# Fitting an antibody to a winged helix-turn-helix protein

This site poses a mixed chemical problem: acidic and basic side chains lie close to aromatic rings, across helices and a tyrosine-rich tail. A binder has to cover the nonpolar surface while accommodating charges of both signs. The target is a winged helix-turn-helix domain-containing protein from Bacteroidales, possibly just one domain of it.

Target sequence: MDKEQIGELAGIIWRTLNEKGKLSFEALLHETMLDSESVSTAIGWLAREDKIRFDEQNGITAFYVYHERYY

Starting antibody Fv: VH: EVQLVQSGAEVKKPGESLKISCKASGYRFTIFFIGWVRQMPGKGLEWMGIIDPKDSDTRYSPSFQGQVTISADKSISTAYLQWSSLKASDTAMYYCARVGFFNHALRYWGQGTLVTVSS VL: DIQMTQSPSSLSASVGDRVTITCQASQDISNYLNWYQQKPGKAPKLLIYDADDLRTGVPSRFSGSGSGTDFTLTISSLQPEDIATYYCQQGYDYDDLTFGQGTKVEIK

Here is the predicted structure of the unmutated complex.
Amino acid sequence: MDKEQIGELAGIIWRTLNEKGKLSFEALLHETMLDSESVSTAIGWLAREDKIRFDEQNGITAFYVYHERYY
Amino acid sequence: EVQLVQSGAEVKKPGESLKISCKASGYRFTIFFIGWVRQMPGKGLEWMGIIDPKDSDTRYSPSFQGQVTISADKSISTAYLQWSSLKASDTAMYYCARVGFFNHALRYWGQGTLVTVSS
Amino acid sequence: DIQMTQSPSSLSASVGDRVTITCQASQDISNYLNWYQQKPGKAPKLLIYDADDLRTGVPSRFSGSGSGTDFTLTISSLQPEDIATYYCQQGYDYDDLTFGQGTKVEIK
């Protein structure tokens, strides 16, 4: 996996959250059909770029986007 | 494998209409924007406009606003570029490209559609 | 809109020469600058994205630099297969993703 691939994965995850709303890690695996490494890597990139938010309840982490114009 | 396959070359007369296509495969079509680029014979690349295939939101370069229509049919993963009345000055190569997230790099390009408009 | 000015418009160099192409944006575009190579009769190919990130499969003799308004594409040792026209493109404003005018590179 290289930087170019990470950027595309980040975009896919971001757009999926924008369409579907808040999703858990497991829901993202299902919705995108990406493997765990790919989803984890994309989330890391998005978090570093401040393009994603985390919500945690009862030990379950879910992710959502808070900006509608981040294409 | 991501591919953008464009419709074939066109020879037209001034005043005729034309709709050319760009069929995407190898990814979920509604995730990425599609853009169109013009290249007149012997000239550089010119940005024409962009469409979000999910909702058909479309943005045009000022030079092309009102000159062309960009559209998409997400049921067949296809974007379109369309003229209601061609001019000789529309003679050019037209490319579609998939627009990347955030940096908007054009990583995947169609092969181009040559449009020739002459009397 | 953001205007992109490339320089030079054309150049001729020998195999092995270091070649430098510059691109200037009319406003600060951060590092959102992409470079393309186009050979005659072919679609353009992305070479460099985000000013200095090399696309996978692009030879290491290509490099990019710059931030803000001034950007450079460098070919450290020109090869015969590098004969092409090179374009910069700002990726900052997706409403109008403007290109530079292009730089034609030839072998003398």

Every structure and every change in binding described here is a computational prediction, unconfirmed by measurement. Binder residues are labelled heavy or light, and numbering runs sequentially along each chain.

The starting design is our first lead. Heavy Arg28, Asp52, Arg98 and Arg107 form salt bridges with target Glu19, Arg15, Glu8 and Glu4, respectively. In CDR-H3, heavy Phe101 rests against target Gly11, Arg15 and Tyr71, while heavy Phe102 covers a patch that includes target Trp14, Trp45 and Leu46.

## Round 1

Q: If heavy p.Arg98Pro were adopted, would it be worth keeping?

A: No, predicted binding declines. Heavy Arg98 in CDR-H3 pairs with target Glu8, and the variant cannot be placed reliably on the target. Proline removes the charge and constrains the backbone, either of which could be responsible.

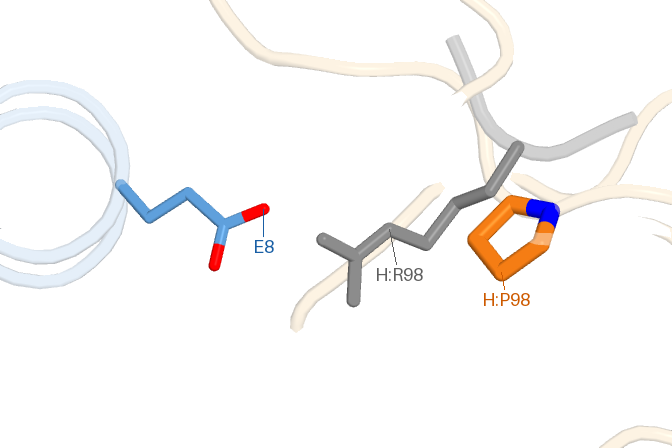
Heavy p.Arg98Pro beside target Glu8, with the old side chain gray, the new one orange and the target blue. Dashes in these pictures mark polar contacts in a single prediction; some don't hold up in repeat predictions, and the text doesn't count them.

## Round 2

Q: Is heavy p.Asp52Thr with heavy p.Phe101Leu and light p.Thr56Asn predicted to improve on the current lead?

A: No, it is a large predicted step backward. The mutations remove the acid facing target Arg15, replace the ring over target Gly11 and alter a CDR-L2 residue that hydrogen-bonds to target Asp2 and Glu4. No dependable structure emerges, and their effects cannot be separated.

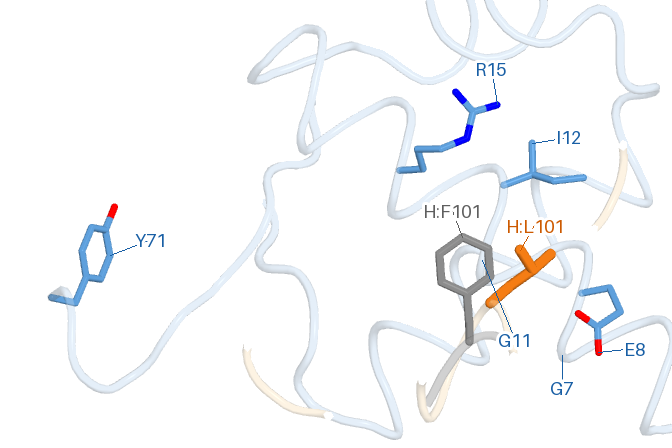
Heavy p.Phe101Leu near target Gly11, Arg15 and Tyr71.

## Round 3

Q: Would heavy p.Phe33Gln, p.Lys54Phe and p.Phe102Ser disrupt binding?

A: Yes, predicted binding is severely disrupted. In the current lead, heavy Phe33 meets target Tyr71, heavy Lys54 lies against target Arg15 and Glu19, and heavy Phe102 covers the tryptophan patch. Lost packing or lost charge may contribute, but the variant's placement is uncertain.

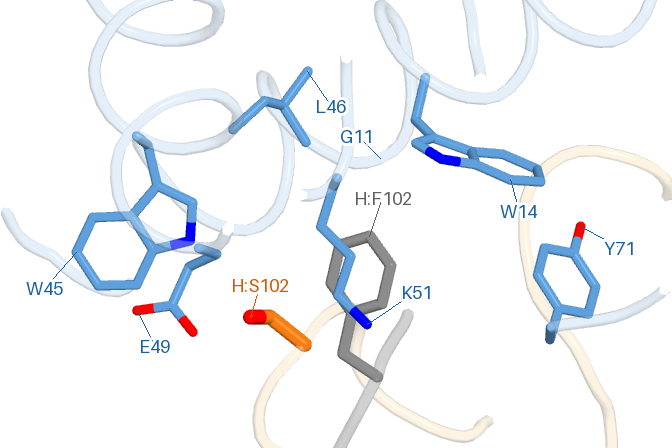
Heavy p.Phe102Ser near target Trp14, Trp45 and Leu46.

## Round 4

Q: Would heavy p.Arg28Lys, heavy p.Phe101Trp and light p.Arg55Val be worth keeping?

A: No, predicted binding falls sharply, with no trustworthy pose. Lysine preserves the charge facing target Glu19, and light Arg55 only grazes target Glu4. Crowding by tryptophan near target Gly11 is therefore a plausible cause, though it is not tested alone.

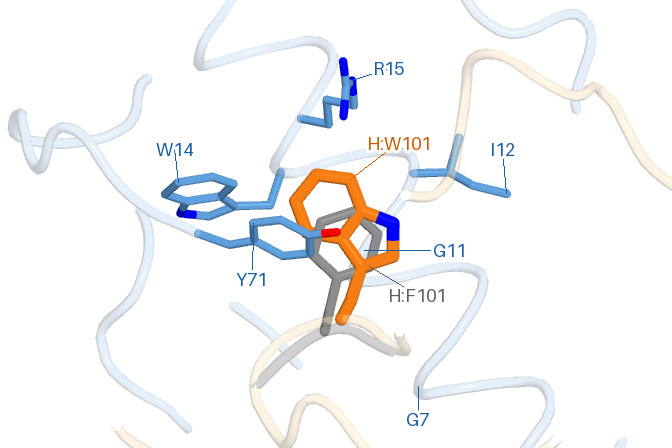
Heavy p.Phe101Trp near target Gly11, Trp14 and Arg15.

## Round 5

Q: Is heavy p.Arg28Leu predicted to be an improvement?

A: No, predicted binding is roughly equal, and the current lead stays. This CDR-H1 arginine pairs with target Glu19, whereas leucine finds no lasting partner. Heavy Phe102 also leaves target Trp45, and heavy Arg59 moves away from the like-charged target Arg69. The bridge may be worth little, or these changes may offset each other.

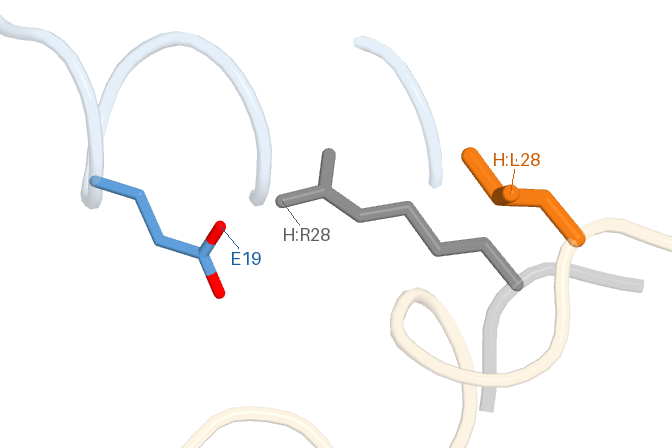
Heavy p.Arg28Leu beside target Glu19.

## Round 6

Q: Would heavy p.Asp52Tyr, heavy p.Arg107Ser and light p.Arg55Lys disrupt binding?

A: Yes, modelled binding suffers badly. The heavy mutations remove the charges paired with target Arg15 and Glu4, while the light one conserves charge. Poorer electrostatic matching is a reasonable inference, although there is no reliable structure to check it against.

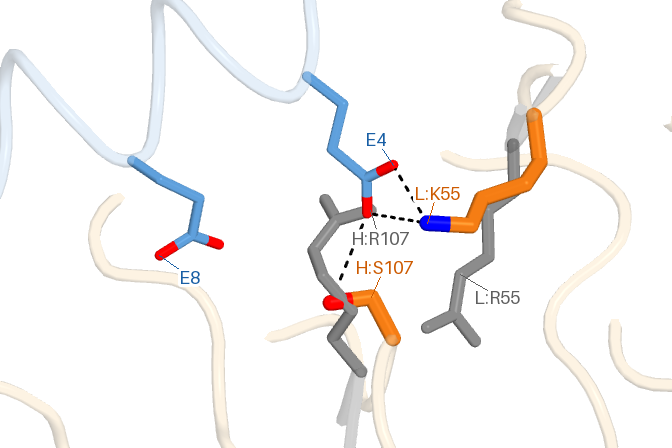
Heavy p.Arg107Ser and light p.Arg55Lys near target Glu4 and Glu8.

## Round 7

Q: If heavy p.Phe32Trp were adopted, would it be worth keeping?

A: Yes, predicted binding improves, and this becomes the current lead. Either ring at this CDR-H1 position rests on target Ile12, and the larger indole may cover it better. A hydrogen bond also appears between the backbones of heavy Phe102 and target Tyr71.

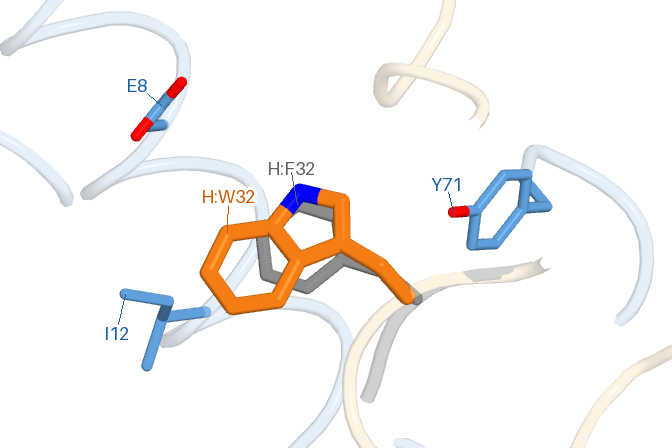
Heavy p.Phe32Trp near target Glu8, Ile12 and Tyr71.

## Round 8

Q: Is heavy p.Phe33Leu expected to improve on the current lead?

A: No, predicted binding is about level, so it is not kept. Heavy Phe33 touches target Arg15 and Tyr71, with a backbone hydrogen bond to the latter. Leucine merely brushes target Arg15, and heavy Val99 also loses hold of target Tyr71. The contacts do not explain why this costs so little.

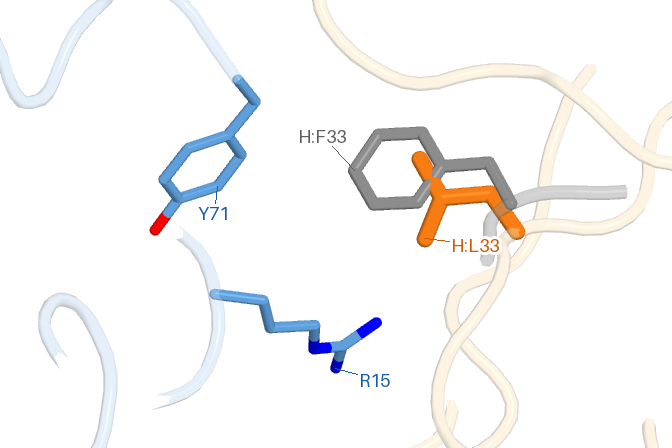
Heavy p.Phe33Leu near target Arg15 and Tyr71.

## Round 9

Q: Would heavy p.Phe101Ile disrupt binding?

A: Yes, predicted binding weakens. Isoleucine still meets target Gly11 and Arg15 and reaches Trp14, but gives up Tyr71. Heavy Phe33 and Val99 lose their backbone hydrogen bonds to that tyrosine too. A new salt bridge from light Arg55 to target Glu4 apparently cannot compensate.

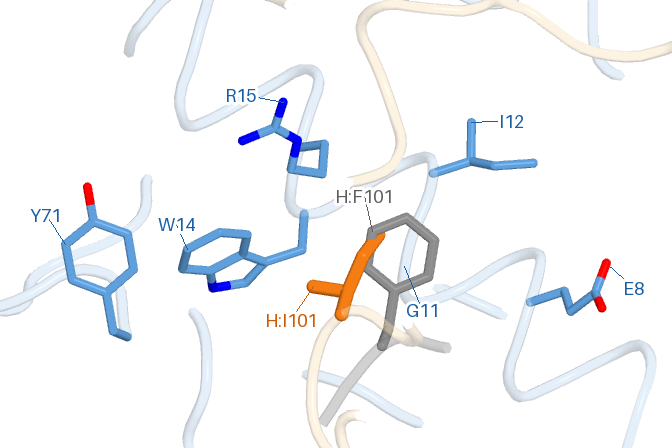
Heavy p.Phe101Ile near target Gly11, Trp14, Arg15 and Tyr71.

## Round 10

Q: Would heavy p.Val99Ile, heavy p.Tyr108Arg and light p.Leu54Phe be worth adopting?

A: No, computed binding drops steeply. Heavy Val99 holds target Tyr71 through packing and a backbone hydrogen bond, while heavy Tyr108 and light Leu54 only skim target Glu8 and Glu4, respectively. With the variant's position unresolved, the cause remains open.

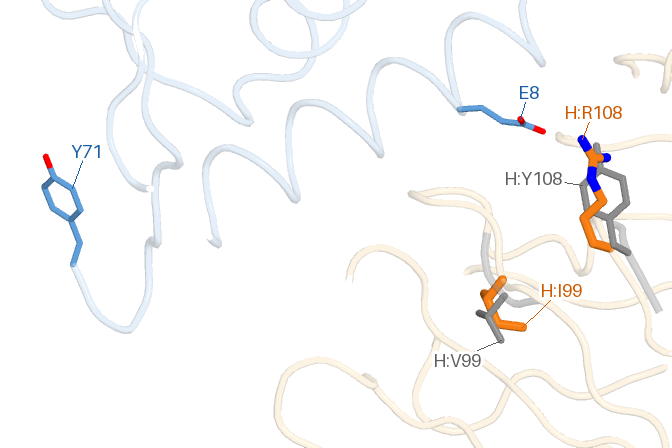
Heavy p.Tyr108Arg and p.Val99Ile near target Glu8 and Tyr71.

## Round 11

Q: Is heavy p.Phe101Tyr predicted to be an improvement?

A: No, it is a major predicted setback, with no credible pose. Tyrosine adds just a hydroxyl to the ring lying against target Gly11, Arg15 and Tyr71. That group may lack room, or be buried without a hydrogen-bond partner.

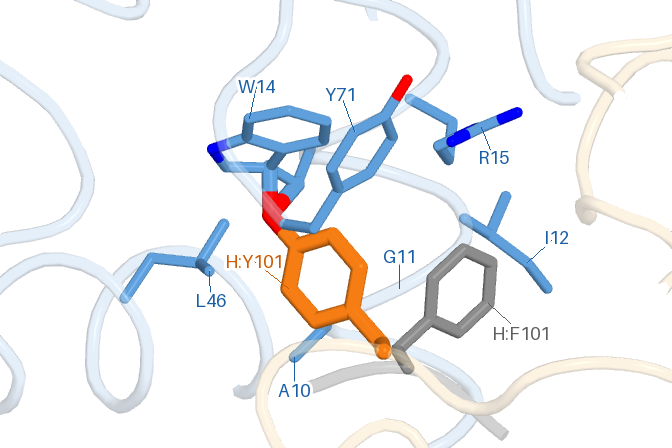
Heavy p.Phe101Tyr near target Ala10, Gly11, Trp14 and Leu46.

## Round 12

Q: Would heavy p.Phe33Gln, p.Phe101Ser and p.Tyr108Ser disrupt binding?

A: Yes, predicted binding is far weaker. Smaller polar groups replace aromatic rings, including those packed around target Arg15 and Tyr71, and the complex cannot be modelled with confidence. Earlier rounds make the loss of heavy Phe101 a suspect, without clearing the other mutations.

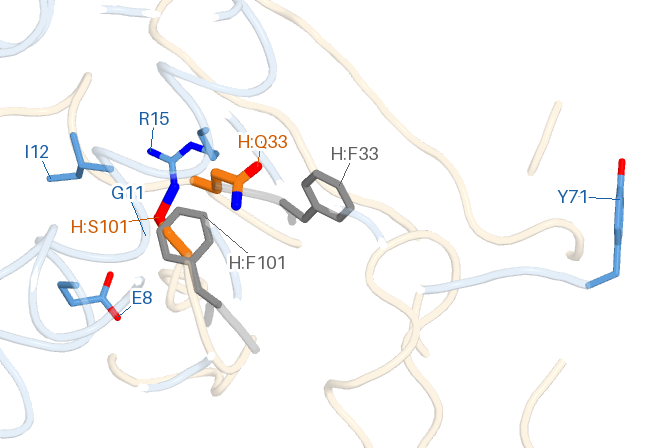
Heavy p.Phe101Ser and p.Phe33Gln near target Gly11, Arg15 and Tyr71.

## Round 13

Q: Would heavy p.Phe101Leu be worth keeping on its own?

A: No, predicted binding declines greatly, and the pose is uncertain. Leucine is nonpolar, so hydrophobicity alone seems insufficient. Target Gly11 has no side chain, which may leave a shallow surface best suited to a flat, unsubstituted ring. This mutation could also account for much of round 2.

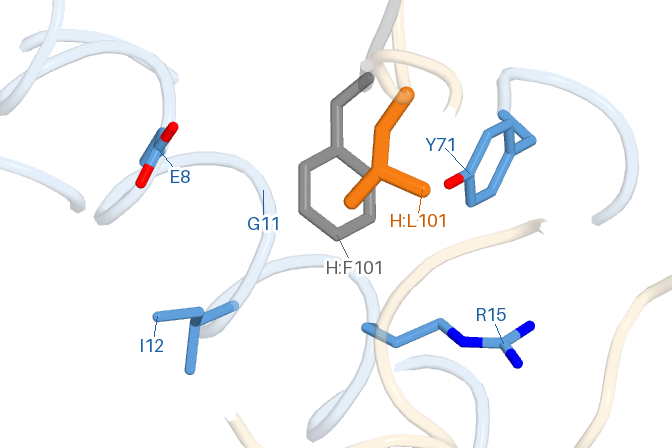
Heavy p.Phe101Leu, overlaid on the earlier design's pose, near target Gly11, Arg15 and Tyr71.

## Round 14

Q: Are heavy p.Ile31Val, p.Phe33Val and p.Gly100Ala together predicted to improve on the current lead?

A: Yes, they are a predicted improvement, and all carry forward. Heavy Val31 keeps the backbone hydrogen bond to target Arg15 but packs less, heavy Val33 still holds target Tyr71, and heavy Ala100 remains peripheral.

Elsewhere, heavy Phe102 reaches target Ala10 and light Arg55 pairs with target Glu4, while heavy Thr30 and light Thr56 lose hydrogen bonds to target Arg15 and Glu4. The loops may settle more favorably, but no single mutation can be credited.

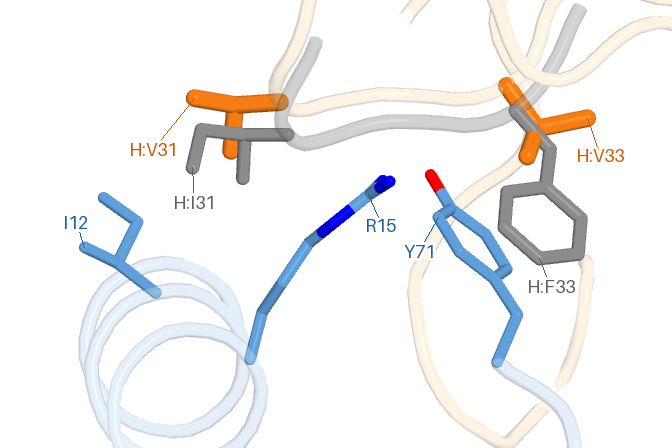
Heavy p.Ile31Val and p.Phe33Val near target Ile12, Arg15 and Tyr71.

## Round 15

Q: Would heavy p.Trp32Phe, p.Lys54Arg and p.Phe102Asp disrupt binding?

A: No, they enhance predicted binding and join the current lead. The pose shifts. The restored heavy Phe32 touches target Gly11 as well as Glu8 and Ile12. Heavy Arg54 trades lysine's salt bridge with target Glu19 for packing and a hydrogen bond to target Asn18, despite lying near the positive target Arg15. Heavy Asp102 meets target Gly7 and Trp45, giving up the ring's broader coverage.

Heavy Arg28 regains target Glu19, while heavy Arg107 loses its salt bridge to target Glu4. The gain may come from the rearrangement as a whole.

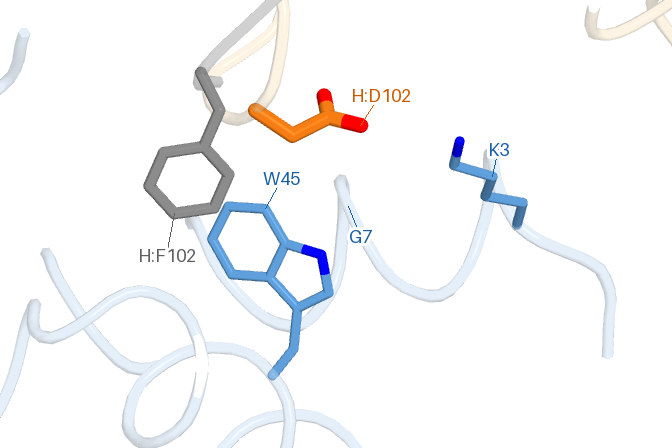
Heavy p.Phe102Asp near target Lys3, Gly7 and Trp45, with the previous binder overlaid on the new pose.

## Round 16

Q: If heavy p.His104Arg were adopted, would it be worth keeping?

A: Yes, predicted binding improves, and it enters the current lead. This CDR-H3 histidine now only grazes target Tyr71, and arginine makes no persistent target contact. Heavy Arg54 also stops packing against target Glu19. The contacts do not explain the gain.

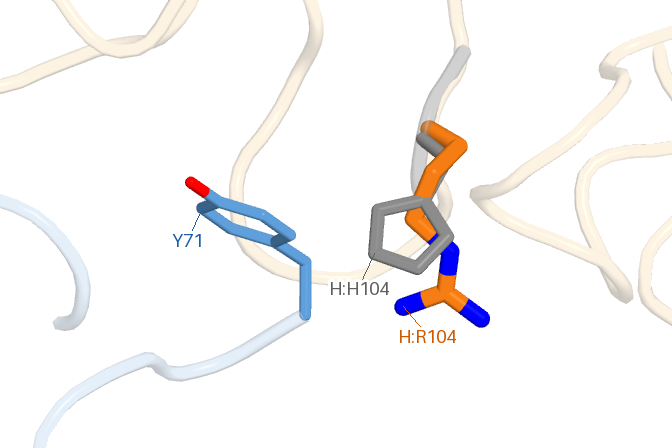
Heavy p.His104Arg near target Tyr71.

## Round 17

Q: Is heavy p.Asp52Arg with heavy p.Arg59Tyr and light p.Tyr49Phe predicted to be an improvement?

A: No, it is a predicted step backward. Heavy Asp52 in CDR-H2 pairs with target Arg15 and Arg69, whereas arginine retains only the packing on target Tyr71. Heavy Tyr59 removes a like charge near target Arg69 but loses target Tyr71, and light Phe49 still meets target Lys3. The charge reversal is the likeliest cause, though it is not isolated.

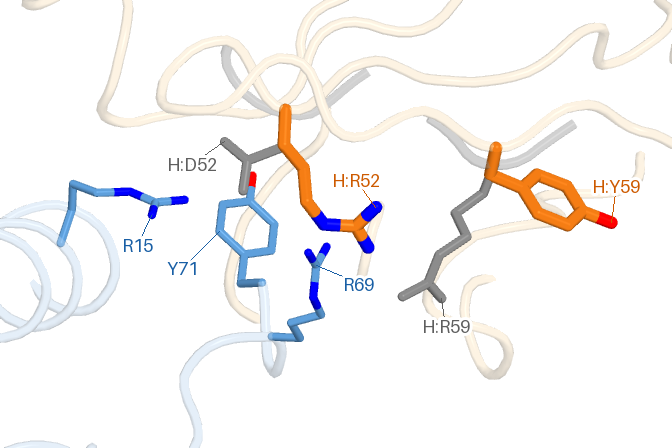
Heavy p.Asp52Arg and p.Arg59Tyr near target Arg15, Arg69 and Tyr71.

## Round 18

Q: Would light p.Asp50Ser disrupt binding?

A: No, predicted binding looks undisturbed, and the current lead stays. Serine gives up a CDR-L2 salt bridge to target Lys3. Light Asp53 also pairs with that lysine, which may make the loss tolerable.

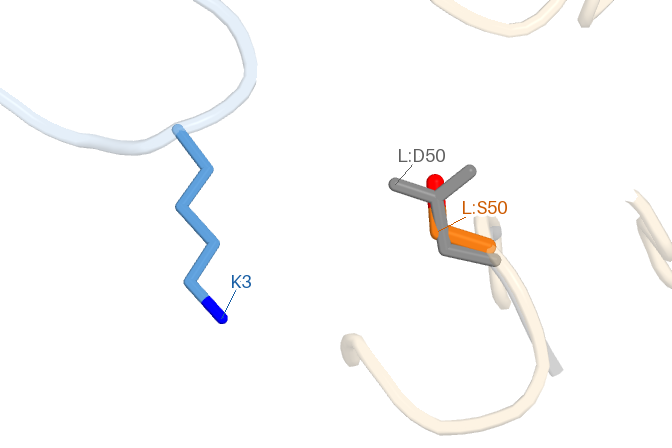
Light p.Asp50Ser beside target Lys3.

## What this target wants from a binder

The best design comes from round 16 and is predicted to bind far better than the start, with a confidently modelled interface. It carries heavy p.Ile31Val, p.Phe33Val, p.Lys54Arg, p.Gly100Ala, p.Phe102Asp and p.His104Arg.

Final design: VH: EVQLVQSGAEVKKPGESLKISCKASGYRFTVFVIGWVRQMPGKGLEWMGIIDPRDSDTRYSPSFQGQVTISADKSISTAYLQWSSLKASDTAMYYCARVAFDNRALRYWGQGTLVTVSS VL: DIQMTQSPSSLSASVGDRVTITCQASQDISNYLNWYQQKPGKAPKLLIYDADDLRTGVPSRFSGSGSGTDFTLTISSLQPEDIATYYCQQGYDYDDLTFGQGTKVEIK

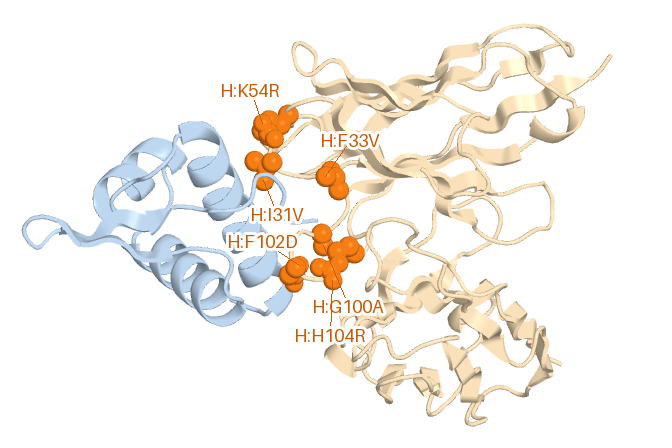
The final complex, with the target pale blue, the binder pale orange and side chains that differ from the start as orange spheres.

The predictions favor phenylalanine at heavy 101, where isoleucine, leucine and tyrosine each fare worse before the pose shifts. In the final model this ring covers target Ala10, Gly11, Trp14, Trp45, Leu46 and Tyr70, taking over much of the patch first held by heavy Phe102. Nearby, the favored designs have an aromatic ring at heavy 32 and compact nonpolar residues at heavy 31 and 33.

Around this core, the predictions favor complementary charges: heavy Arg98 for target Glu8, acids at heavy 52, 55 and 57 for the region of target Arg15 and Arg69, light Arg55 for target Glu4, and a CDR-L2 acid for target Lys3. Much of this rests on modelled contacts and grouped mutations, and the bridges from heavy Arg28 and light Asp50 look dispensable where tested. Arginine is favored over histidine at heavy 104, while heavy Arg54 and Asp102 are supported only as part of a combination.

The predictions argue against replacing heavy Phe101, placing proline at heavy 98 and, less certainly, removing the acid at heavy 52.